Mutating a nanobody against a Sphingomonadaceae protein

The target was a zinc-binding domain-containing protein from Sphingomonadaceae, possibly just one domain of it.

Target sequence: MRYDRGGGQHPTSLFEAAAFQYSLEVRCPTCRHRVVFDAHALWWLFERKGWDARLSAVAKRLRCLPCSHHRQGASAARPIIALVRATPTSTSLPLPPARDWKRAVNRFR

Starting nanobody, numbered sequentially rather than by an antibody scheme: EVQLVESGGGLVQAGGSLRLSCVASGITVSDSILAWYRQPPGNERDWVATIFRGRTAYADSVKGRFTVSRDNAKNTLYLQMNSLEPEDTATYYCWDKIDNIWGQGTLVTVSS

The predicted pose of the binder on its target:
């Protein structure tokens, strides 16, 4: 978490984004494709894969599907990640089971 | 069984202050993700603030004016509201994210 001018903190990981009621907006800078992910679902994907879930590392694991359809490796630009409060536009990723989410909450420092 | 009970709402003049309380039972506030939401008359519930493990986050509209805190010994969540504006008029709810339990709400009316 990072502090801001109002004394509040900003999430720095997928887990923190989920815990603090954010969603993740992912935007392709090449084709302008935009998707909003539920942070719990994205966290659960990264947890299952063992991937680095810091927000600074999340973009490395995401691909732009429209650009992928044109050709292999067509999108060279990193997706732009933003924390938003908008309703998710993607429902393709499963939410974590309640037990796994509660276990992660109990482990968080 | 998880229960959350808000109190401390009332009528206050613009520029004034109020402290809301949310007394929890069936959970330990220090172990939970707790939030304040508000519902202005005729509008949707809006997120206000979240506290988890001593970390806090605030909606832009309340940053610098509102402070969320907890008292672990009393198992109580607080919302200190300063420099109140008429736009802060709403029913305020506390929410336990882990169990998805809401309190009944407490009404805050800010008069100009």
């Amino acid at each position: 978490m990072r502090y801001d001018r109002g004394g509040g903190q900003h999430p720095t990981s997928l887990f923190e984004a989920a815990a603090f009621q954010y969603s993740l907006e992912v935007r392709c800078p090449t084709c302008r494709h935009r998707v909003v992910f539920d942070a719990h679902a994205l966290w659960w994907l990264f947890e299952r894969k063992g991937w680095d879930a810091r927000l600074s590392a999340v973009a490395k694991r995401l691909r732009c599907l429209p650009c992928s359809h044109h050709r292999q490796g067509a999108s060279a630009a990193r997706p732009i990640i933003a924390l938003v409060r908008a309703t998710p536009t993607s429902t393709s990723l499963p939410l974590p089971p309640a037990r796994d989410w509660k276990r992660a909450v109990n482990r968080f420092r | 069984e998880v229960q959350l009970v808000e109190s401390g709402g009332g009528l206050v003049q613009a520029g004034g202050s109020l402290r809301l309380s949310c007394v929890a039972s069936g959970i330990t506030v220090s172990d939970s993700i707790l939030a304040w939401y508000r519902q202005p008359p005729g509008n949707e519930r809006d997120w206000v603030a979240t506290i988890f493990r001593g970390r806090t986050a605030y909606a832009d509209s309340v940053k610098g004016r509102f402070t969320v805190s907890r008292d672990n010994a009393k198992n109580t969540l607080y919302l200190q509201m300063n420099s109140l504006e008429p736009e802060d008029t709403a029913t305020y709810y506390c929410w336990d994210k882990i169990d998805n339990i809401w309190g009944q709400g407490t009404l805050v009316t800010v008069s100009s």

All structures and effects described here were computed from a model, and none was verified by measurement.

The first step put tryptophan in place of Phe52 in the nanobody's CDR2, and the result was a large predicted loss. Phenylalanine had nestled among the target's Phe15, Phe20, Val105 and Phe108. The variant could not be placed reliably, perhaps because the larger ring was awkward to accommodate. The starting design remained the parent, the design to which new mutations were added.

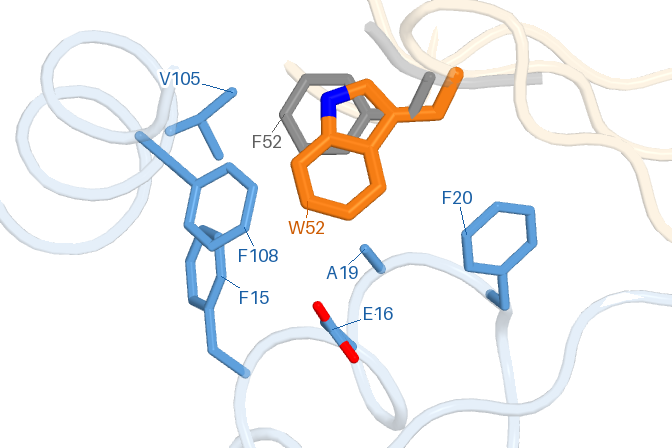
Tryptophan (orange) in place of Phe52 (gray), with target residues (blue) including Phe15, Phe20, Val105 and Phe108. These views use one predicted model apiece and draw its polar contacts as dashes; a bond that most other predictions lack is treated as absent in the text.

With glutamine in place of Lys97 in CDR3, predicted binding improved. Lysine had hydrogen-bonded to the target's His40 and Ala18 backbone. Glutamine kept those bonds and added others to the target's Trp101 and Ala19 backbone, while the nanobody's Trp47 gained a bond to target Gln21. An amide both donates and accepts hydrogen bonds, which probably suited this site better than a charged amine. This variant became the parent.

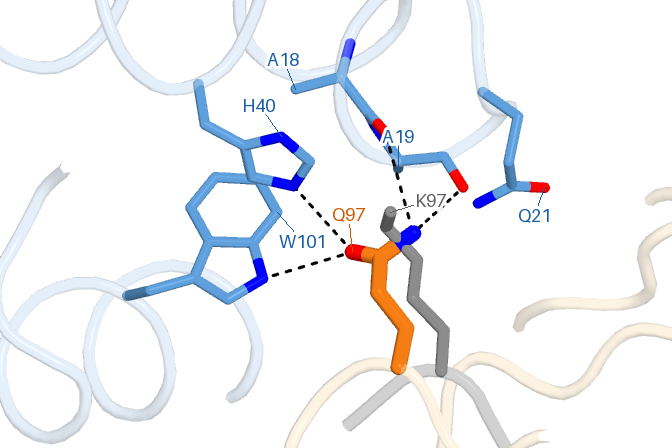
Glutamine in place of Lys97, with target Ala18, Ala19, His40 and Trp101.

The next step combined lysine in place of Thr50, tyrosine in place of Phe52, methionine in place of Ile98 and asparagine in place of Asp99. It scored far below the parent and was discarded. Thr50 had lain against target Phe20 and bonded to Gln21, and Ile98 had rested on target Lys102 and Val105. A long, charged lysine may have fitted poorly in threonine's space, but without a dependable model of the complex no single mutation could be blamed.

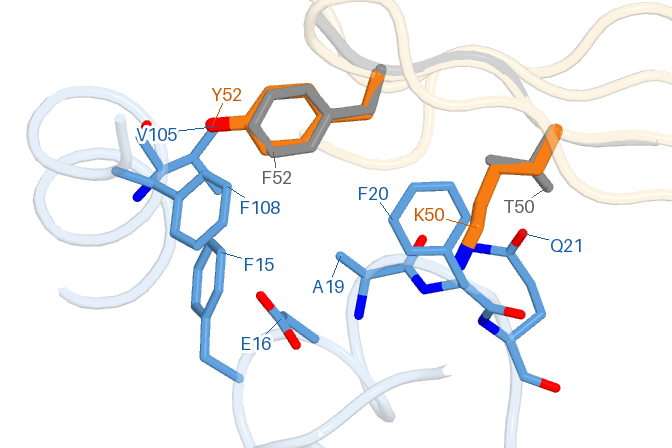
Tyrosine in place of Phe52 and lysine in place of Thr50, overlaid on the parent's pose, with target Phe15, Phe20, Gln21 and Phe108.

Serine in place of Arg55, with asparagine in place of Asp99, left predicted binding unchanged. Arginine's salt bridge to target Glu16 and its contacts with Met1, Gln9 and Phe108 gave way to a serine contact with target Phe20. Asn99 only grazed the target. The salt bridge thus seemed dispensable, and the parent was kept.

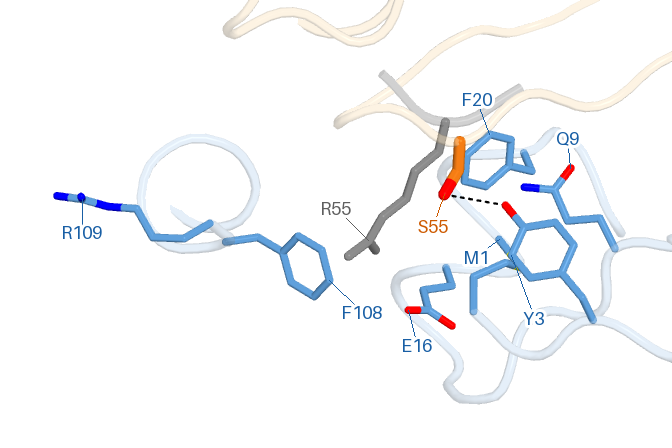
Serine in place of Arg55, with target Met1, Glu16, Phe20 and Phe108.

Glycine in place of Arg53 and leucine in place of Ile98 together gave a predicted gain. Arg53 had bonded to the backbone of target Val105 but sat near the like charge of target Arg109. In the variant, Arg109 formed a salt bridge with the nanobody's Asp31 and met Phe52, so relief of repulsion may have helped in this setting. Leucine touched the same residues as isoleucine. Both mutations were carried forward.

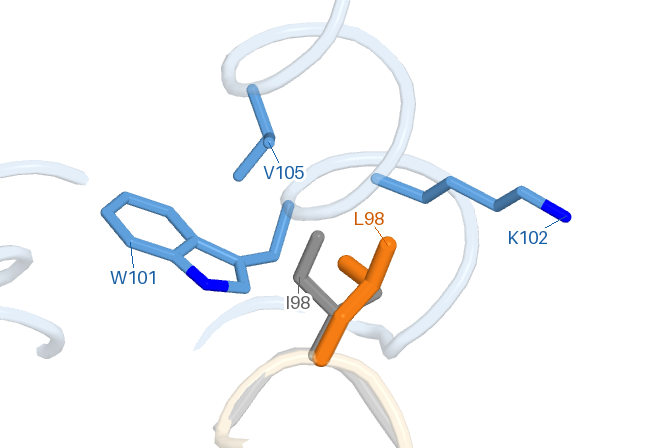
Leucine in place of Ile98, with target Trp101, Lys102 and Val105.

Prolines in place of Ser30 and Tyr58 were expected to reduce affinity. Ser30 had hardly reached the target, whereas the backbone of Tyr58 had bonded to target Gln9. That bond vanished, and the nanobody's Thr56 exchanged its backbone bond to target Tyr3 for one to Gln9. Proline lacks a backbone NH and may have upset the pairing with the target's strands. Neither mutation was kept.

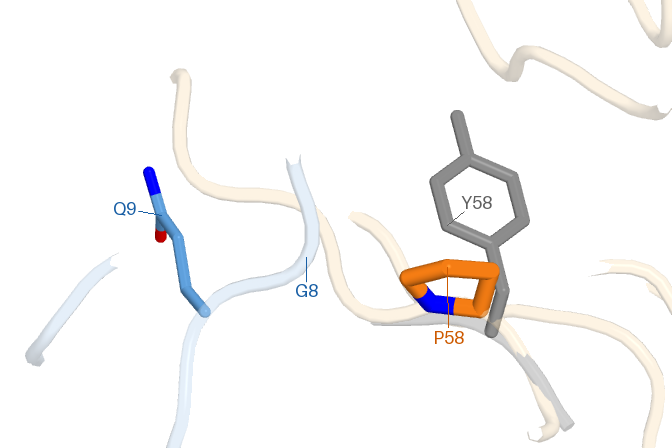
Proline in place of Tyr58, with target Gly8 and Gln9.

Restoring isoleucine in place of Leu98 made no appreciable predicted difference. Either isomer covered target Lys102 and Val105, although the nanobody's Gln97 lost its bond to target Ala18. This suggested that the earlier gain had come mainly from Gly53. Leucine stayed.

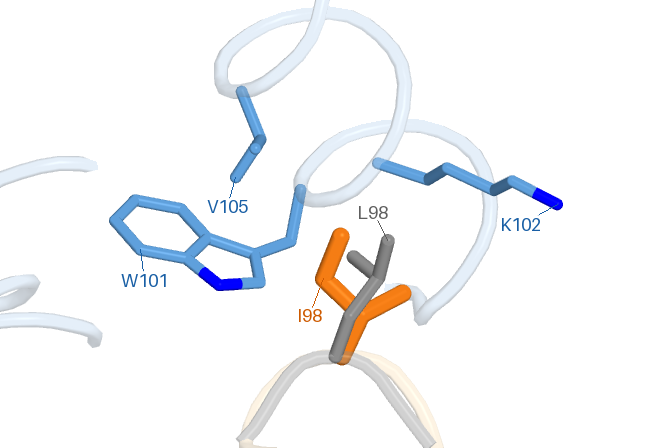
Isoleucine in place of Leu98, with target Lys102 and Val105.

A variant with lysine in place of Ser30 and leucine in place of Tyr58 scored level with the parent and was set aside. Lys30 found no lasting partner, and Leu58 preserved the backbone bond to target Gln9. The main chain at position 58 apparently mattered more than the side chain.

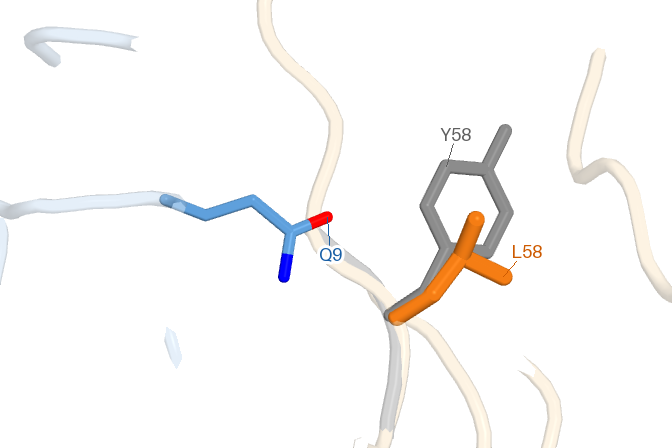
Leucine in place of Tyr58, with target Gln9.

Tyrosine in place of Phe52, paired with leucine in place of Tyr58, brought neither a predicted gain nor a loss. Tyrosine retained the ring contacts and added hydrogen bonds to the backbone of target Val105, Phe108 and Arg109. Leu58 still bonded to target Gln9, while Gln97 lost its bond to target His40. The parent stood.

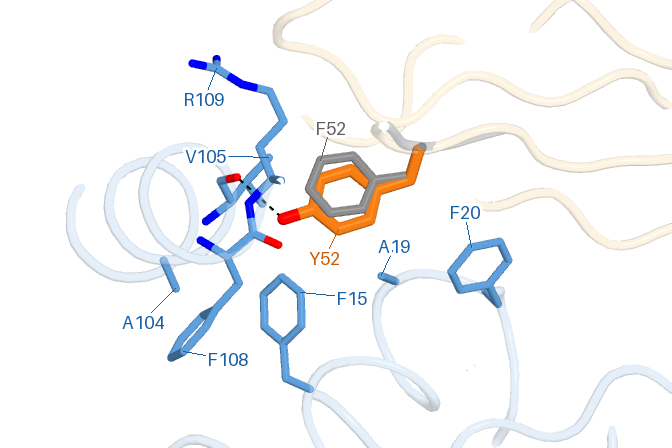
Tyrosine in place of Phe52, with target Phe15, Phe20, Val105, Phe108 and Arg109.

With phenylalanine in place of Leu98, the nanobody was expected to be a much weaker binder. The ring kept leucine's contacts and also reached target Asn106, but Ile33 lost touch with target Trp101, and the backbone bonds from Thr56 and Tyr58 to target Tyr3 and Gln9 disappeared. A rigid, bulky group against this target helix may have shifted the whole nanobody. The mutation was dropped.

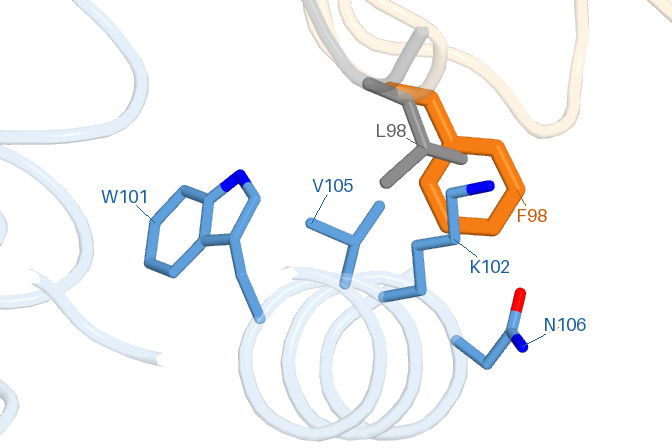
Phenylalanine in place of Leu98, with target Trp101, Lys102, Val105 and Asn106.

Tyrosine in place of Phe52, this time alone, left predicted binding unchanged and was not adopted. Its hydroxyl again bonded to the target backbone, perhaps only repaying the cost of removing it from water. Since both Tyr52 and Asn99 had now been tolerated, the loss in the third step pointed toward Lys50, Met98 or the combination.

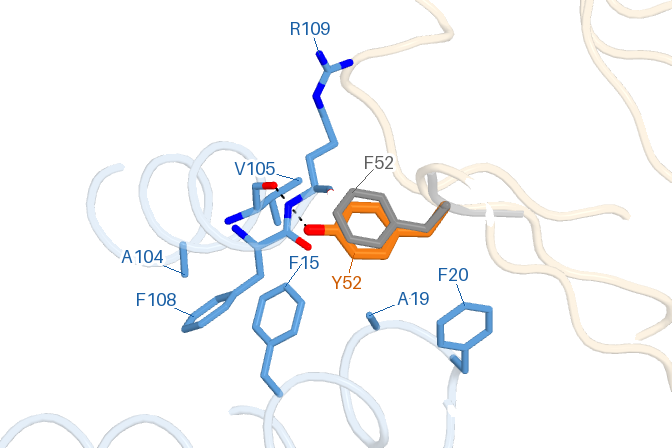
Tyrosine in place of Phe52, with target Val105, Phe108 and Arg109.

The following step put arginine in place of Gly53, leucine in place of Arg55, tyrosine in place of Thr56 and arginine in place of Tyr58. It scored above the parent. Leu55 gave up the salt bridge to target Glu16 and lay against Met1, Phe20 and Phe108, a greasy patch that plausibly suited it. Tyr56 added side-chain contact with target Tyr3, and positions 56 and 58 kept their backbone bonds. Arg53 bonded to the backbone of target Phe108, though it again approached Arg109, which lost its salt bridge to Asp31. That like charge was evidently tolerable here. The credit could not be divided, and all four mutations entered the new parent.

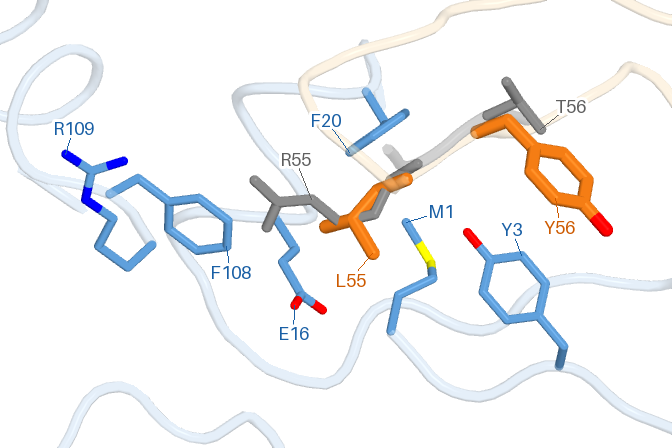
Leucine in place of Arg55 and tyrosine in place of Thr56, with target Met1, Tyr3, Phe20 and Phe108.

Predicted binding held steady with leucine in place of Ile51 and methionine in place of Leu55. Position 51 lost only a glancing contact with target Phe20, and methionine, also nonpolar, covered the same patch as Leu55. The parent was retained.

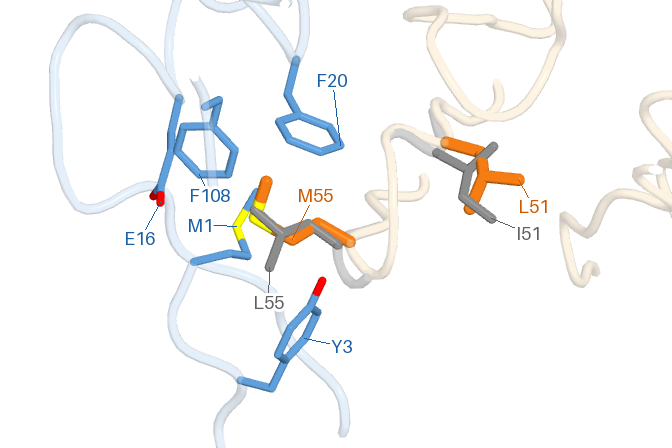
Methionine in place of Leu55 and leucine in place of Ile51, with target Met1, Phe20 and Phe108.

Threonine in place of Ile33, leucine in place of Phe52, glutamine in place of Gly54 and threonine in place of Arg58 produced a predicted loss. Ile33 in CDR1 had sat against target Ala19 and Val105, which threonine merely brushed, and Leu52 no longer reached Val105. Contacts at positions 54 and 58 were much as before. Thinner hydrophobic packing was a likely cause, though no mutation was isolated, and the set was rejected.

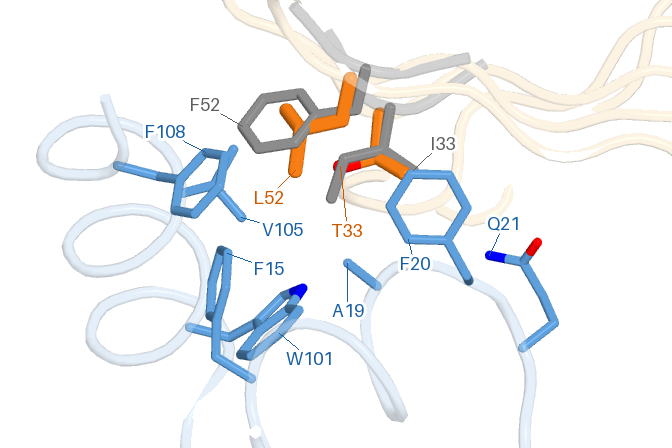
Leucine in place of Phe52 and threonine in place of Ile33, with target Phe15, Ala19, Phe20 and Val105.

Returning threonine in place of Tyr56 had no clear effect on predicted affinity. The side-chain contact with target Tyr3 went, but the backbone bond survived, so the ring had probably contributed little to the earlier gain. Tyr56 stayed in the parent.

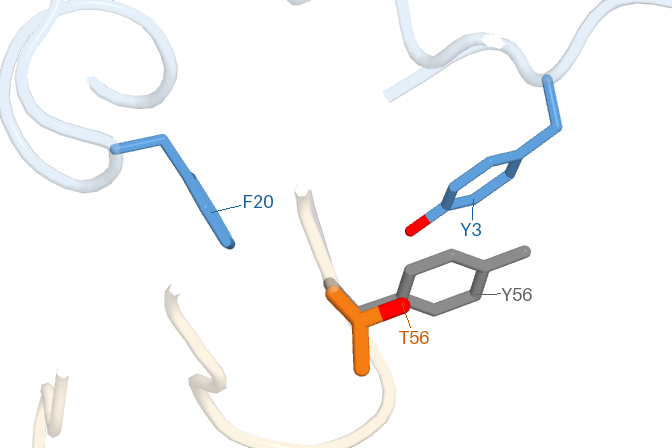
Threonine in place of Tyr56, with target Tyr3 and Phe20.

A variant carrying threonine in place of Asp31, leucines in place of Ile33 and Ile51, and tryptophan in place of Phe52 was expected to be a weaker binder. Positions 31 and 51 lost faint contacts, and Leu33 matched isoleucine's. Tryptophan now settled into the pocket and also touched target Ala19, but Leu55 lost target Phe108, and the bonds from Trp47 to target Gln21 and Gln97 to target Ala18 broke, although Gln97 regained His40. The large ring may have displaced its neighbors, but the other mutations could have contributed. None was kept.

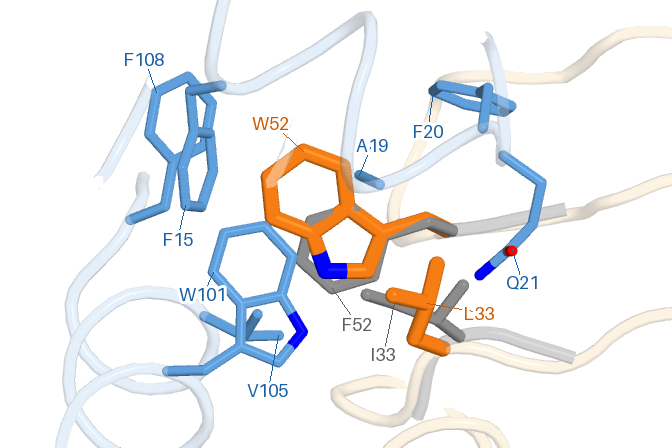
Tryptophan in place of Phe52 and leucine in place of Ile33, with target Phe15, Ala19, Phe20, Val105 and Phe108.

The best design was the parent established in the twelfth step. It differed from the start by Leu55, Tyr56, Arg58, Gln97 and Leu98, had a confidently modelled interface, and was expected to be a much stronger binder.

Final sequence: EVQLVESGGGLVQAGGSLRLSCVASGITVSDSILAWYRQPPGNERDWVATIFRGLYARADSVKGRFTVSRDNAKNTLYLQMNSLEPEDTATYYCWDQLDNIWGQGTLVTVSS

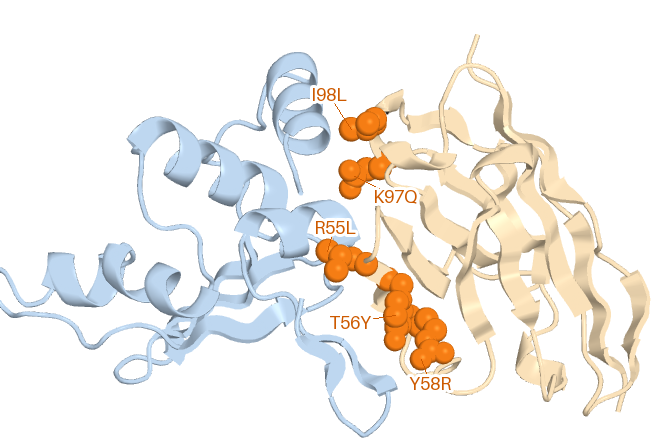
The whole final complex, with the target pale blue, the nanobody pale orange and side chains that differ from the start as orange spheres.

Against this target, the predictions favored phenylalanine or tyrosine at nanobody position 52, filling the pocket formed by target Phe15, Phe20, Val105 and Phe108. Around it they favored aliphatic side chains: isoleucine at 33, leucine or methionine at 55, and leucine or isoleucine at 98. The preferred polar contacts came from glutamine at 97, facing target Ala18, Ala19 and Trp101, and from Thr50 and Trp47, facing target Gln21. Positions 56 and 58 accepted varied side chains while their backbones bonded to target Tyr3 and Gln9. The predictions argued against tryptophan at 52 and phenylalanine at 98 and, less certainly because they came with other mutations, against lysine at 50, proline at 58 and smaller side chains at 33 and 52.